Redesigning a minibinder for a JAB domain-containing protein

The target is a JAB domain-containing protein from Thermaceae: MRLCVRKGAWRAMWDDARARAPEEAVGLLVGRRGCAEAAWPLANASPHPLVHYFADPGELLQALRRADAEGLEVLALYHSHPAGRPRPSERDRAEASWRVPYVILGLPEGRARAYLLPEGEEVEIRVEP

The starting binder is: SRLIREMLPALEEYRRRAEYAVRRLLENPDDPDDLWRDARFDAIQYAKLASYIADYLEEELRR

Predicted structure:
Amino acid sequence: MRLCVRKGAWRAMWDDARARAPEEAVGLLVGRRGCAEAAWPLANASPHPLVHYFADPGELLQALRRADAEGLEVLALYHSHPAGRPRPSERDRAEASWRVPYVILGLPEGRARAYLLPEGEEVEIRVEP
Amino acid sequence: SRLIREMLPALEEYRRRAEYAVRRLLENPDDPDDLWRDARFDAIQYAKLASYIADYLEEELRR
């Protein structure tokens, strides 16, 4: 399986993660025809935002409504590990339910990896212009 | 509708988060207060999401 992300969306996702550090960022990758065209940041409502993410439920539903209205697919969820590696934590696995890849950005390495959770199968990311 | 399709995994995620927080309480029966606050927080987020979905469904019924 592969996750297609256009370069503009890729850059916007990283910009969000860097701007939110040292807090974890969370957001959606949305697009058409199987390729993410935009990154949509969501507020991290977690009471422990340095080490945990929890998308604000109001913003999440609004984002899903927007995607539906604009004919966009949710192609991945992303969140960042500002002090950690681009790998799922046990908590990430325990809380996962989405059928699309989870993109995890490890800021110290400067690398993002994608996974199907809770199983942990890695998904190749293809960034396209 | 794609929105209805996406509501299922969103609702399931928030349910799993609330379940996980309660499991941590069961596994750590002696306080600290942080685990109780986290479980309450997660349960509140789940309730909020459910409430927002109910609002959306009411909008659809008015069509």

All structures and binding changes here are computational predictions, not experimental observations.

Problem: Is the binder worse after Leu3Phe/Glu13Lys/Arg17Val/Asp42Asn than the starting design?

Solution: Yes, it is predicted to bind far worse, so the start remains the baseline, the best design so far, on which each mutant is built. No reliable bound arrangement emerges. Valine cannot keep Arg17's salt bridge to target Glu95, one possible cause among four replacements.

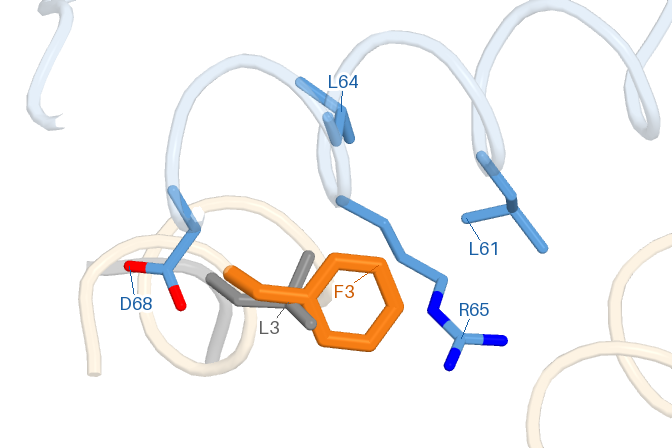
Leu3Phe, with the old side chain gray, the new one orange, and target Leu61, Leu64, Arg65 and Asp68 blue. Here and below, any dashes link polar atoms that lie close in one sampled model; the text goes by what most predictions agree on, which may be fewer bonds.

Problem: Ala10Gly/Glu59Asp would impair recognition of the target. True?

Solution: True, predicted recognition is impaired. Without alanine's methyl group, binder position 10 only grazes target Trp98, and glycine may also loosen the first helix. The shorter Asp59 loses the salt bridge to target Arg65.

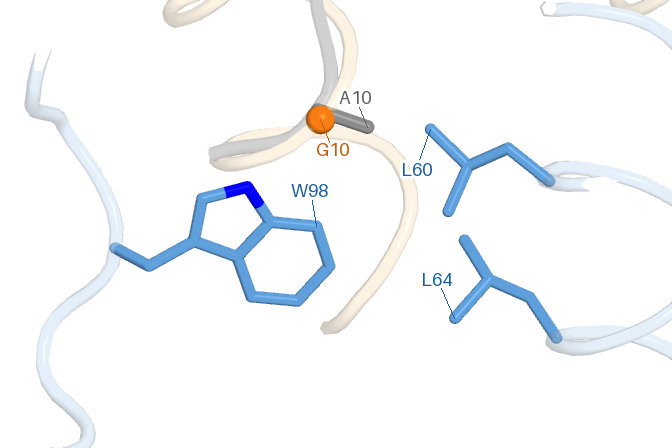
Ala10Gly beside target Leu60, Leu64 and Trp98.

Problem: Does Ser1Lys/Tyr56Gln improve binding?

Solution: No, it is a large predicted regression. The binder's Tyr56 lies against target Arg65, whereas glutamine offers a hydrogen bond, perhaps a poor substitute for a broad ring. Lys1 also gives up serine's faint contact with target Asp68.

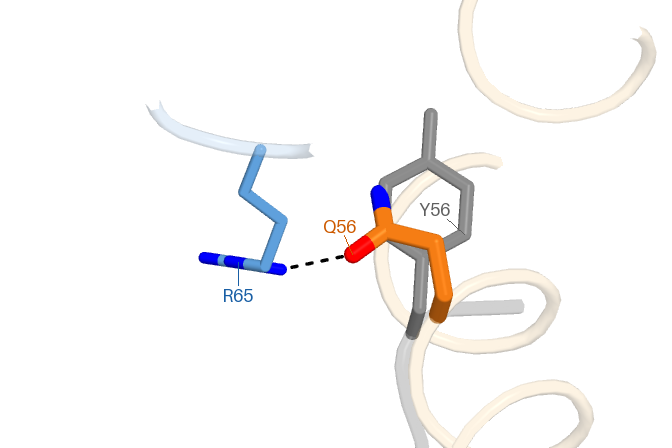
Tyr56Gln beside target Arg65.

Problem: Should Arg16Val/Arg24Leu/Tyr52Phe/Glu59Ile be considered a downgrade from the baseline?

Solution: No, it is computed as a lateral move, and is not kept. Phe52 adds contact with target Leu61, and Leu24 removes a positive charge near target Arg91. These may offset the lost hydrogen bond to target Ala96 and salt bridge to target Arg65.

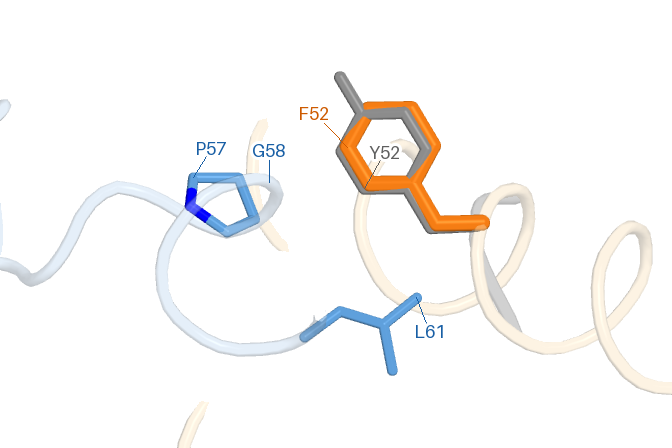
Tyr52Phe beside target Pro57, Gly58 and Leu61.

Problem: Is Arg2Lys/Lys48Trp a gain, a loss or neutral for binding?

Solution: A large predicted loss. Lys2 only brushes target Glu73, with which arginine forms a salt bridge. Trp48 meets target Pro57 just as lysine does, finding no new partner for its bulk.

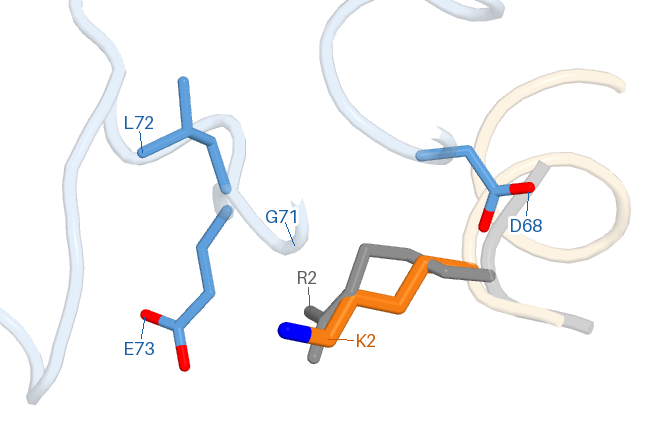
Arg2Lys near target Asp68, Gly71, Leu72 and Glu73.

Problem: Is Arg17His/Ala18Pro harmful or helpful?

Solution: Very harmful, in the prediction, which cannot place the binder reliably. Histidine probably lacks arginine's reach toward target His52 and Tyr53. Binder Ala18 has no stable target contact, but proline there could disrupt the helix.

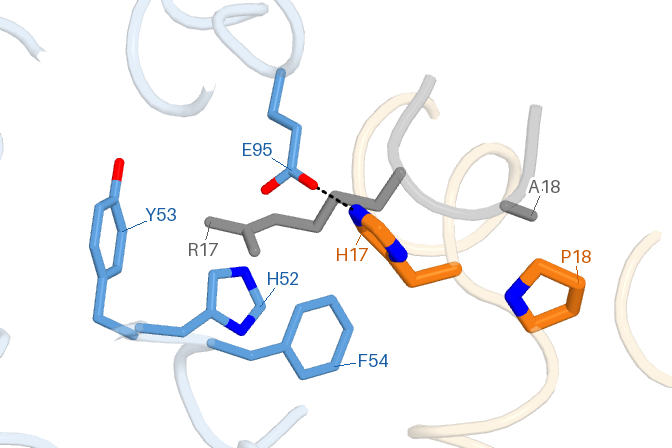
Arg17His/Ala18Pro with target His52, Tyr53, Phe54 and Glu95.

Problem: Is the binder worse than the baseline after Leu3Glu/Glu6Trp/Asp42Leu/Gln45Val?

Solution: Yes, it is expected to bind far worse. With no trustworthy complex, causes are guesses: Glu3 puts an acid where leucine touches target Leu64 and Asp68, and Trp6 may crowd target Trp98.

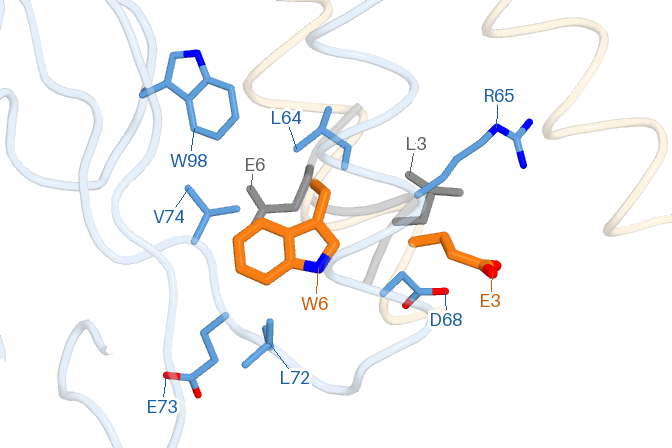
Leu3Glu/Glu6Trp with target Leu64, Asp68, Val74 and Trp98.

Problem: Arg17His/Asp42Met would impair recognition. True?

Solution: True, modelled recognition suffers. His17 trades the salt bridge to target Glu95 for a hydrogen bond and loses the bonds to target His52 and Tyr53. Met42 reaches target Pro47, but neighbouring binder Phe41 loses contact with target Ser46 and Phe54.

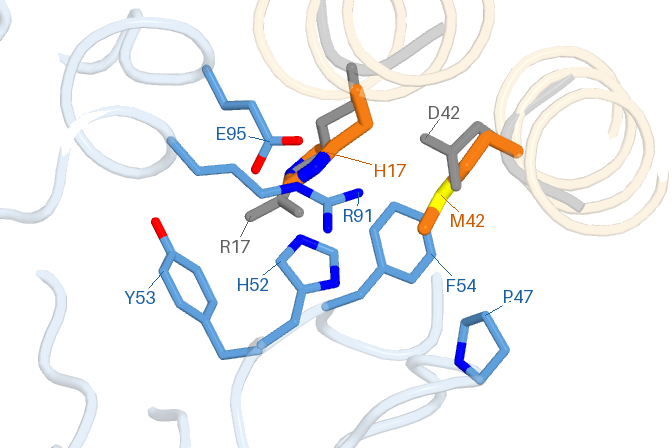
Arg17His/Asp42Met with target Pro47, His52, Tyr53, Phe54 and Glu95.

Problem: Does Arg17Lys/Asp42Ala represent an improvement in binding?

Solution: Yes, a predicted improvement, and this mutant becomes the baseline. Lys17 loses the hydrogen bond to target His52 but keeps the one to Tyr53's backbone and the Glu95 salt bridge. Ala42 still touches target Phe54 while removing an acid near Glu95, plausibly easing repulsion. Binder Glu13 also gains a hydrogen bond to target Tyr53.

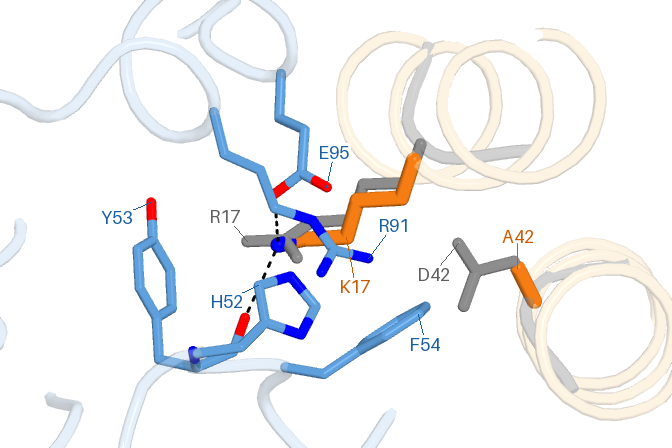
Arg17Lys/Asp42Ala with target His52, Tyr53, Phe54 and Glu95.

Problem: Should Glu13Tyr/Arg16Asn count as a downgrade?

Solution: Yes, a predicted downgrade. Tyr13 rests against target Tyr53 and Trp98 without glutamate's hydrogen bonds to them, and Asn16 covers less of the target's Ala96 and Ser97 loop. New bonds to the backbone of target Ala55 and Glu95 apparently do not compensate.

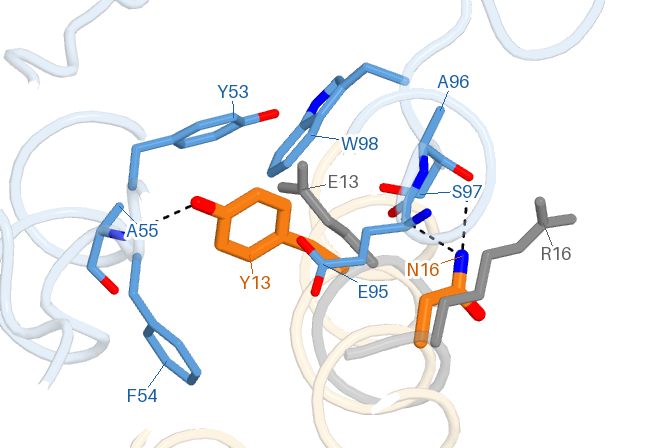
Glu13Tyr/Arg16Asn with target Tyr53, Ala55, Glu95, Ala96 and Trp98.

Problem: Is Arg16Tyr/Tyr20Trp a gain, a loss or neutral?

Solution: Neutral, as computed, so the baseline stands. Tyr16 preserves the packing along target Glu95, Ala96 and Ser97 without arginine's hydrogen bond, suggesting that bond is dispensable. Trp20 keeps contact with target Arg91 but not Ala94.

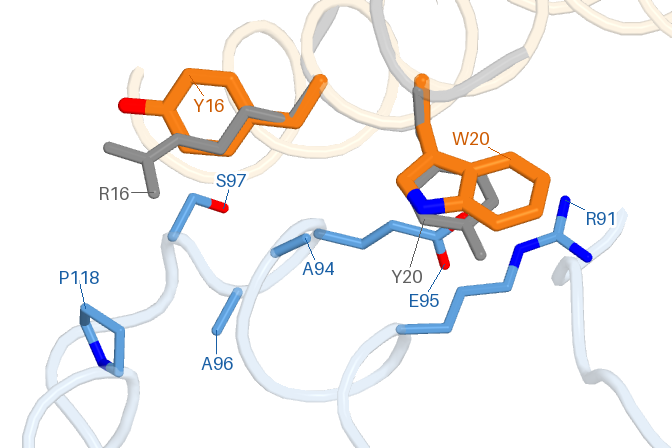
Arg16Tyr/Tyr20Trp with target Arg91, Ala94, Glu95, Ala96 and Ser97.

Problem: Is Glu6Asn/Lys17Gln/Ala18Pro/Ala43Leu harmful or helpful?

Solution: Very harmful to predicted binding. Uncharged Gln17 loses the salt bridge to target Glu95 and the hydrogen bond to Tyr53, while Asn6 no longer reaches target Val74. Neither Pro18 nor Leu43 settles against the target, though proline may distort the first helix.

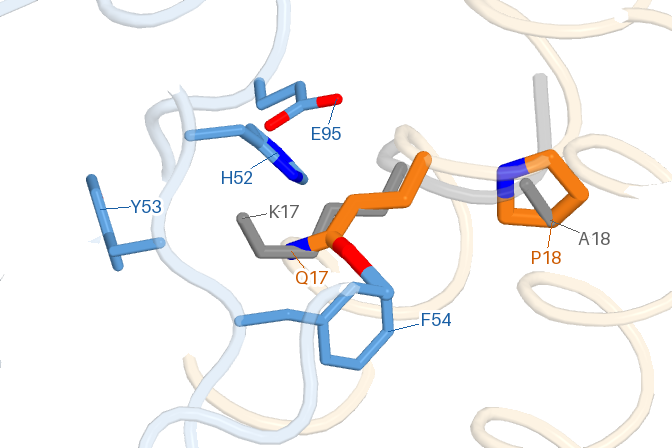
Lys17Gln/Ala18Pro with target His52, Tyr53, Phe54 and Glu95.

Problem: Is the binder worse than the baseline after Glu6Leu/Tyr14Phe?

Solution: No, it is predicted to bind better, and both replacements join the baseline. Leu6 leaves target Trp98 but probably suits the nonpolar Leu64 and Val74 better than an acid does. Phe14 gives up a hydrogen bond to target Ala55 yet stays seated on Phe54, Pro57 and Leu60. Binder Met7 now meets target Leu61.

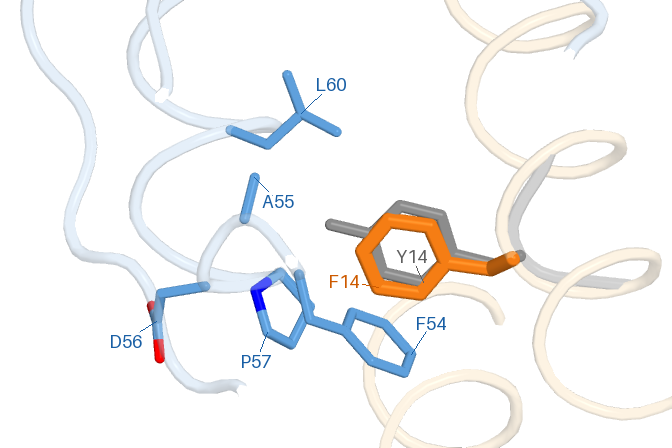
Tyr14Phe with target Phe54, Ala55, Pro57 and Leu60.

Problem: Lys17His/Glu59Lys would impair recognition. True?

Solution: True, recognition is expected to weaken. Two salt bridges disappear: His17, usually uncharged, makes a hydrogen bond to target Glu95 instead, and positive Lys59 cannot pair with target Arg65. The bond to target Tyr53's backbone also goes.

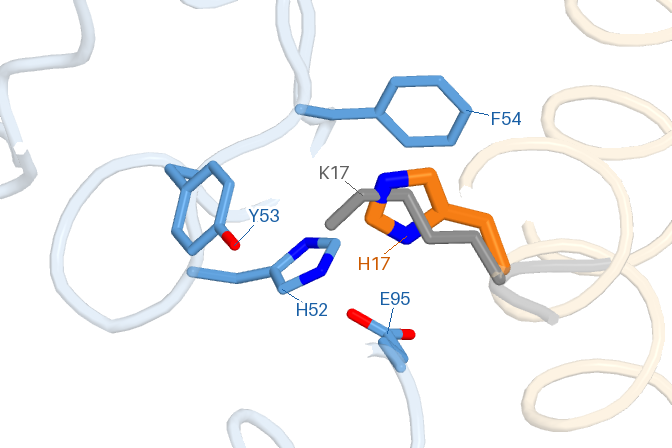
Lys17His with target His52, Tyr53, Phe54 and Glu95.

Problem: Does Ser1Val/Phe14Asn/Arg24Met/Ile53Met improve binding?

Solution: No, it is a large computed regression. Small, polar Asn14 retains target Phe54 but loses Pro57 and Leu60, and Met53 loses isoleucine's contact with target Leu61. Uncovering this hydrophobic patch is a likely cause, though no replacement is tested alone.

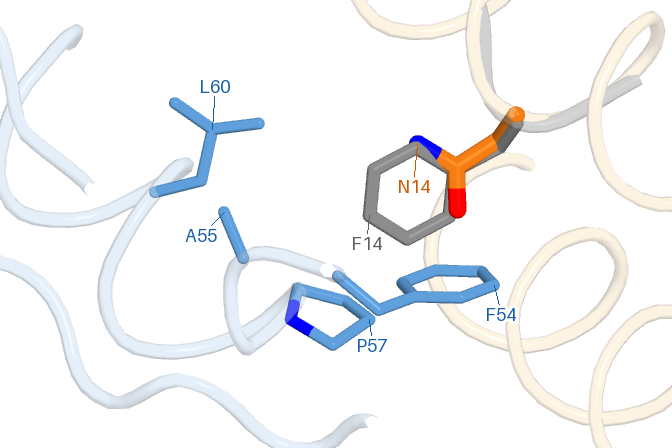
Phe14Asn with target Phe54, Ala55, Pro57 and Leu60.

Problem: Should Ala10Gly/Glu13Asp be considered a downgrade?

Solution: Yes, a large predicted downgrade. Gly10 scarcely reaches target Trp98, and Asp13, one carbon shorter than glutamate, loses the hydrogen bonds to target Tyr53 and Trp98. Loosening two contacts with the same tryptophan may compound the damage.

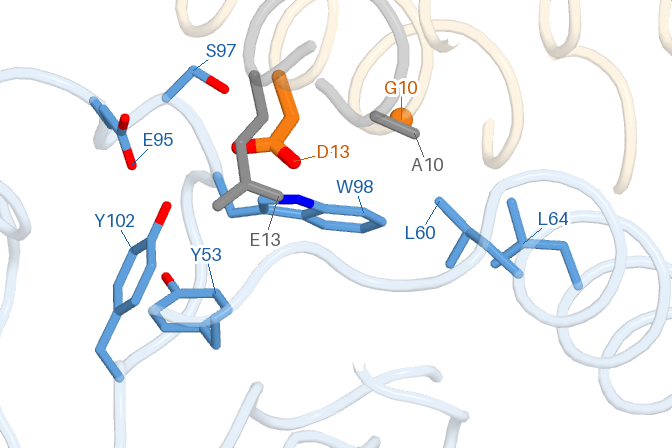
Ala10Gly/Glu13Asp with target Tyr53, Leu60, Ser97 and Trp98.

Problem: Is Arg2Ser/Leu3Lys/Tyr20Glu/Phe41Met a gain, a loss or neutral?

Solution: A large modelled loss. Lys3 leaves target Leu64 and Arg65, and Met41 gives up the ring's contacts with target Ala45, Ser46, Pro47 and Phe54. Glu20 sits against target Glu95, a like charge, instead of Arg91 and Ala94. Any of these could contribute.

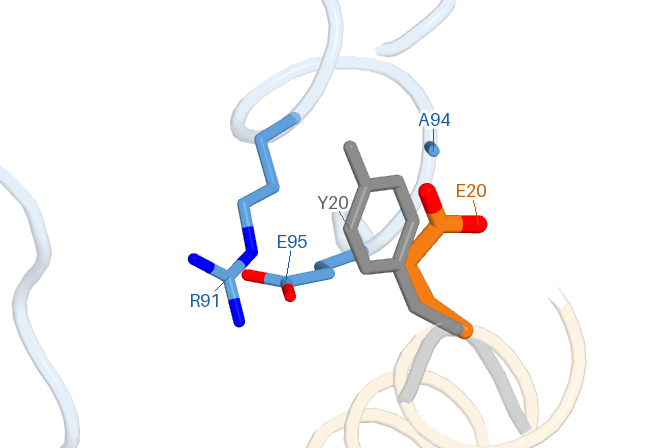
Tyr20Glu with target Arg91, Ala94 and Glu95.

Problem: Is Pro9Thr/Glu19Asp/Ser51Gly/Arg62Asn harmful or helpful?

Solution: Helpful, by prediction, and all four replacements are kept. Thr9 contacts target Ser97 and Trp98 as proline does, and the other three have no lasting target partner, so their own contacts do not explain the gain. Removing proline may steady the first helix, and binder Tyr52 picks up target Leu61.

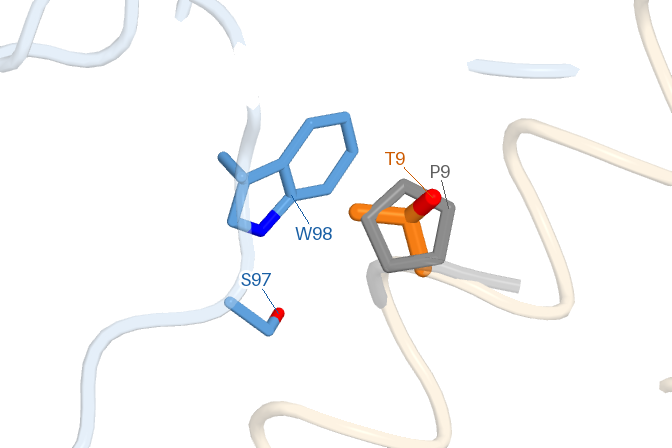
Pro9Thr beside target Ser97 and Trp98.

The best design overall carries Glu6Leu/Pro9Thr/Tyr14Phe/Arg17Lys/Glu19Asp/Asp42Ala/Ser51Gly/Arg62Asn. It has a confidently modelled interface and is predicted to bind far better than the start: SRLIRLMLTALEEFRRKADYAVRRLLENPDDPDDLWRDARFAAIQYAKLAGYIADYLEEELNR

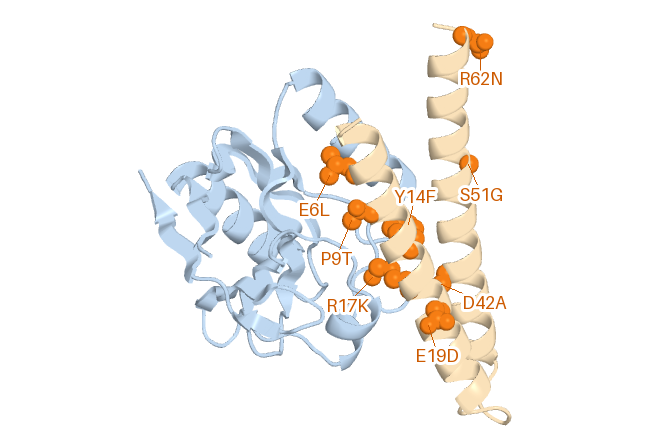
The final complex, with the target pale blue, the binder pale orange and side chains that differ from the start as orange spheres.

The predictions favor a binder that covers the target's hydrophobic surface, although every mutant combines replacements, so each positional preference is an inference. They favor leucines at binder positions 3 and 6 against target Leu64, alanine over glycine at 10 against target Trp98, and phenylalanine at 14 on target Phe54, Pro57 and Leu60. Aromatic rings at binder positions 20, 41, 52 and 56 extend the interface.

Among polar contacts, they favor binder Glu13 reaching target Tyr53 and Trp98, and a long positive side chain at 17 pairing with target Glu95, with small, neutral Ala42 nearby on the binder. Binder position 16 appears more tolerant. They disfavor proline within the first helix, shorter side chains at 13 or 17, charge at 3, and a small polar residue at 14.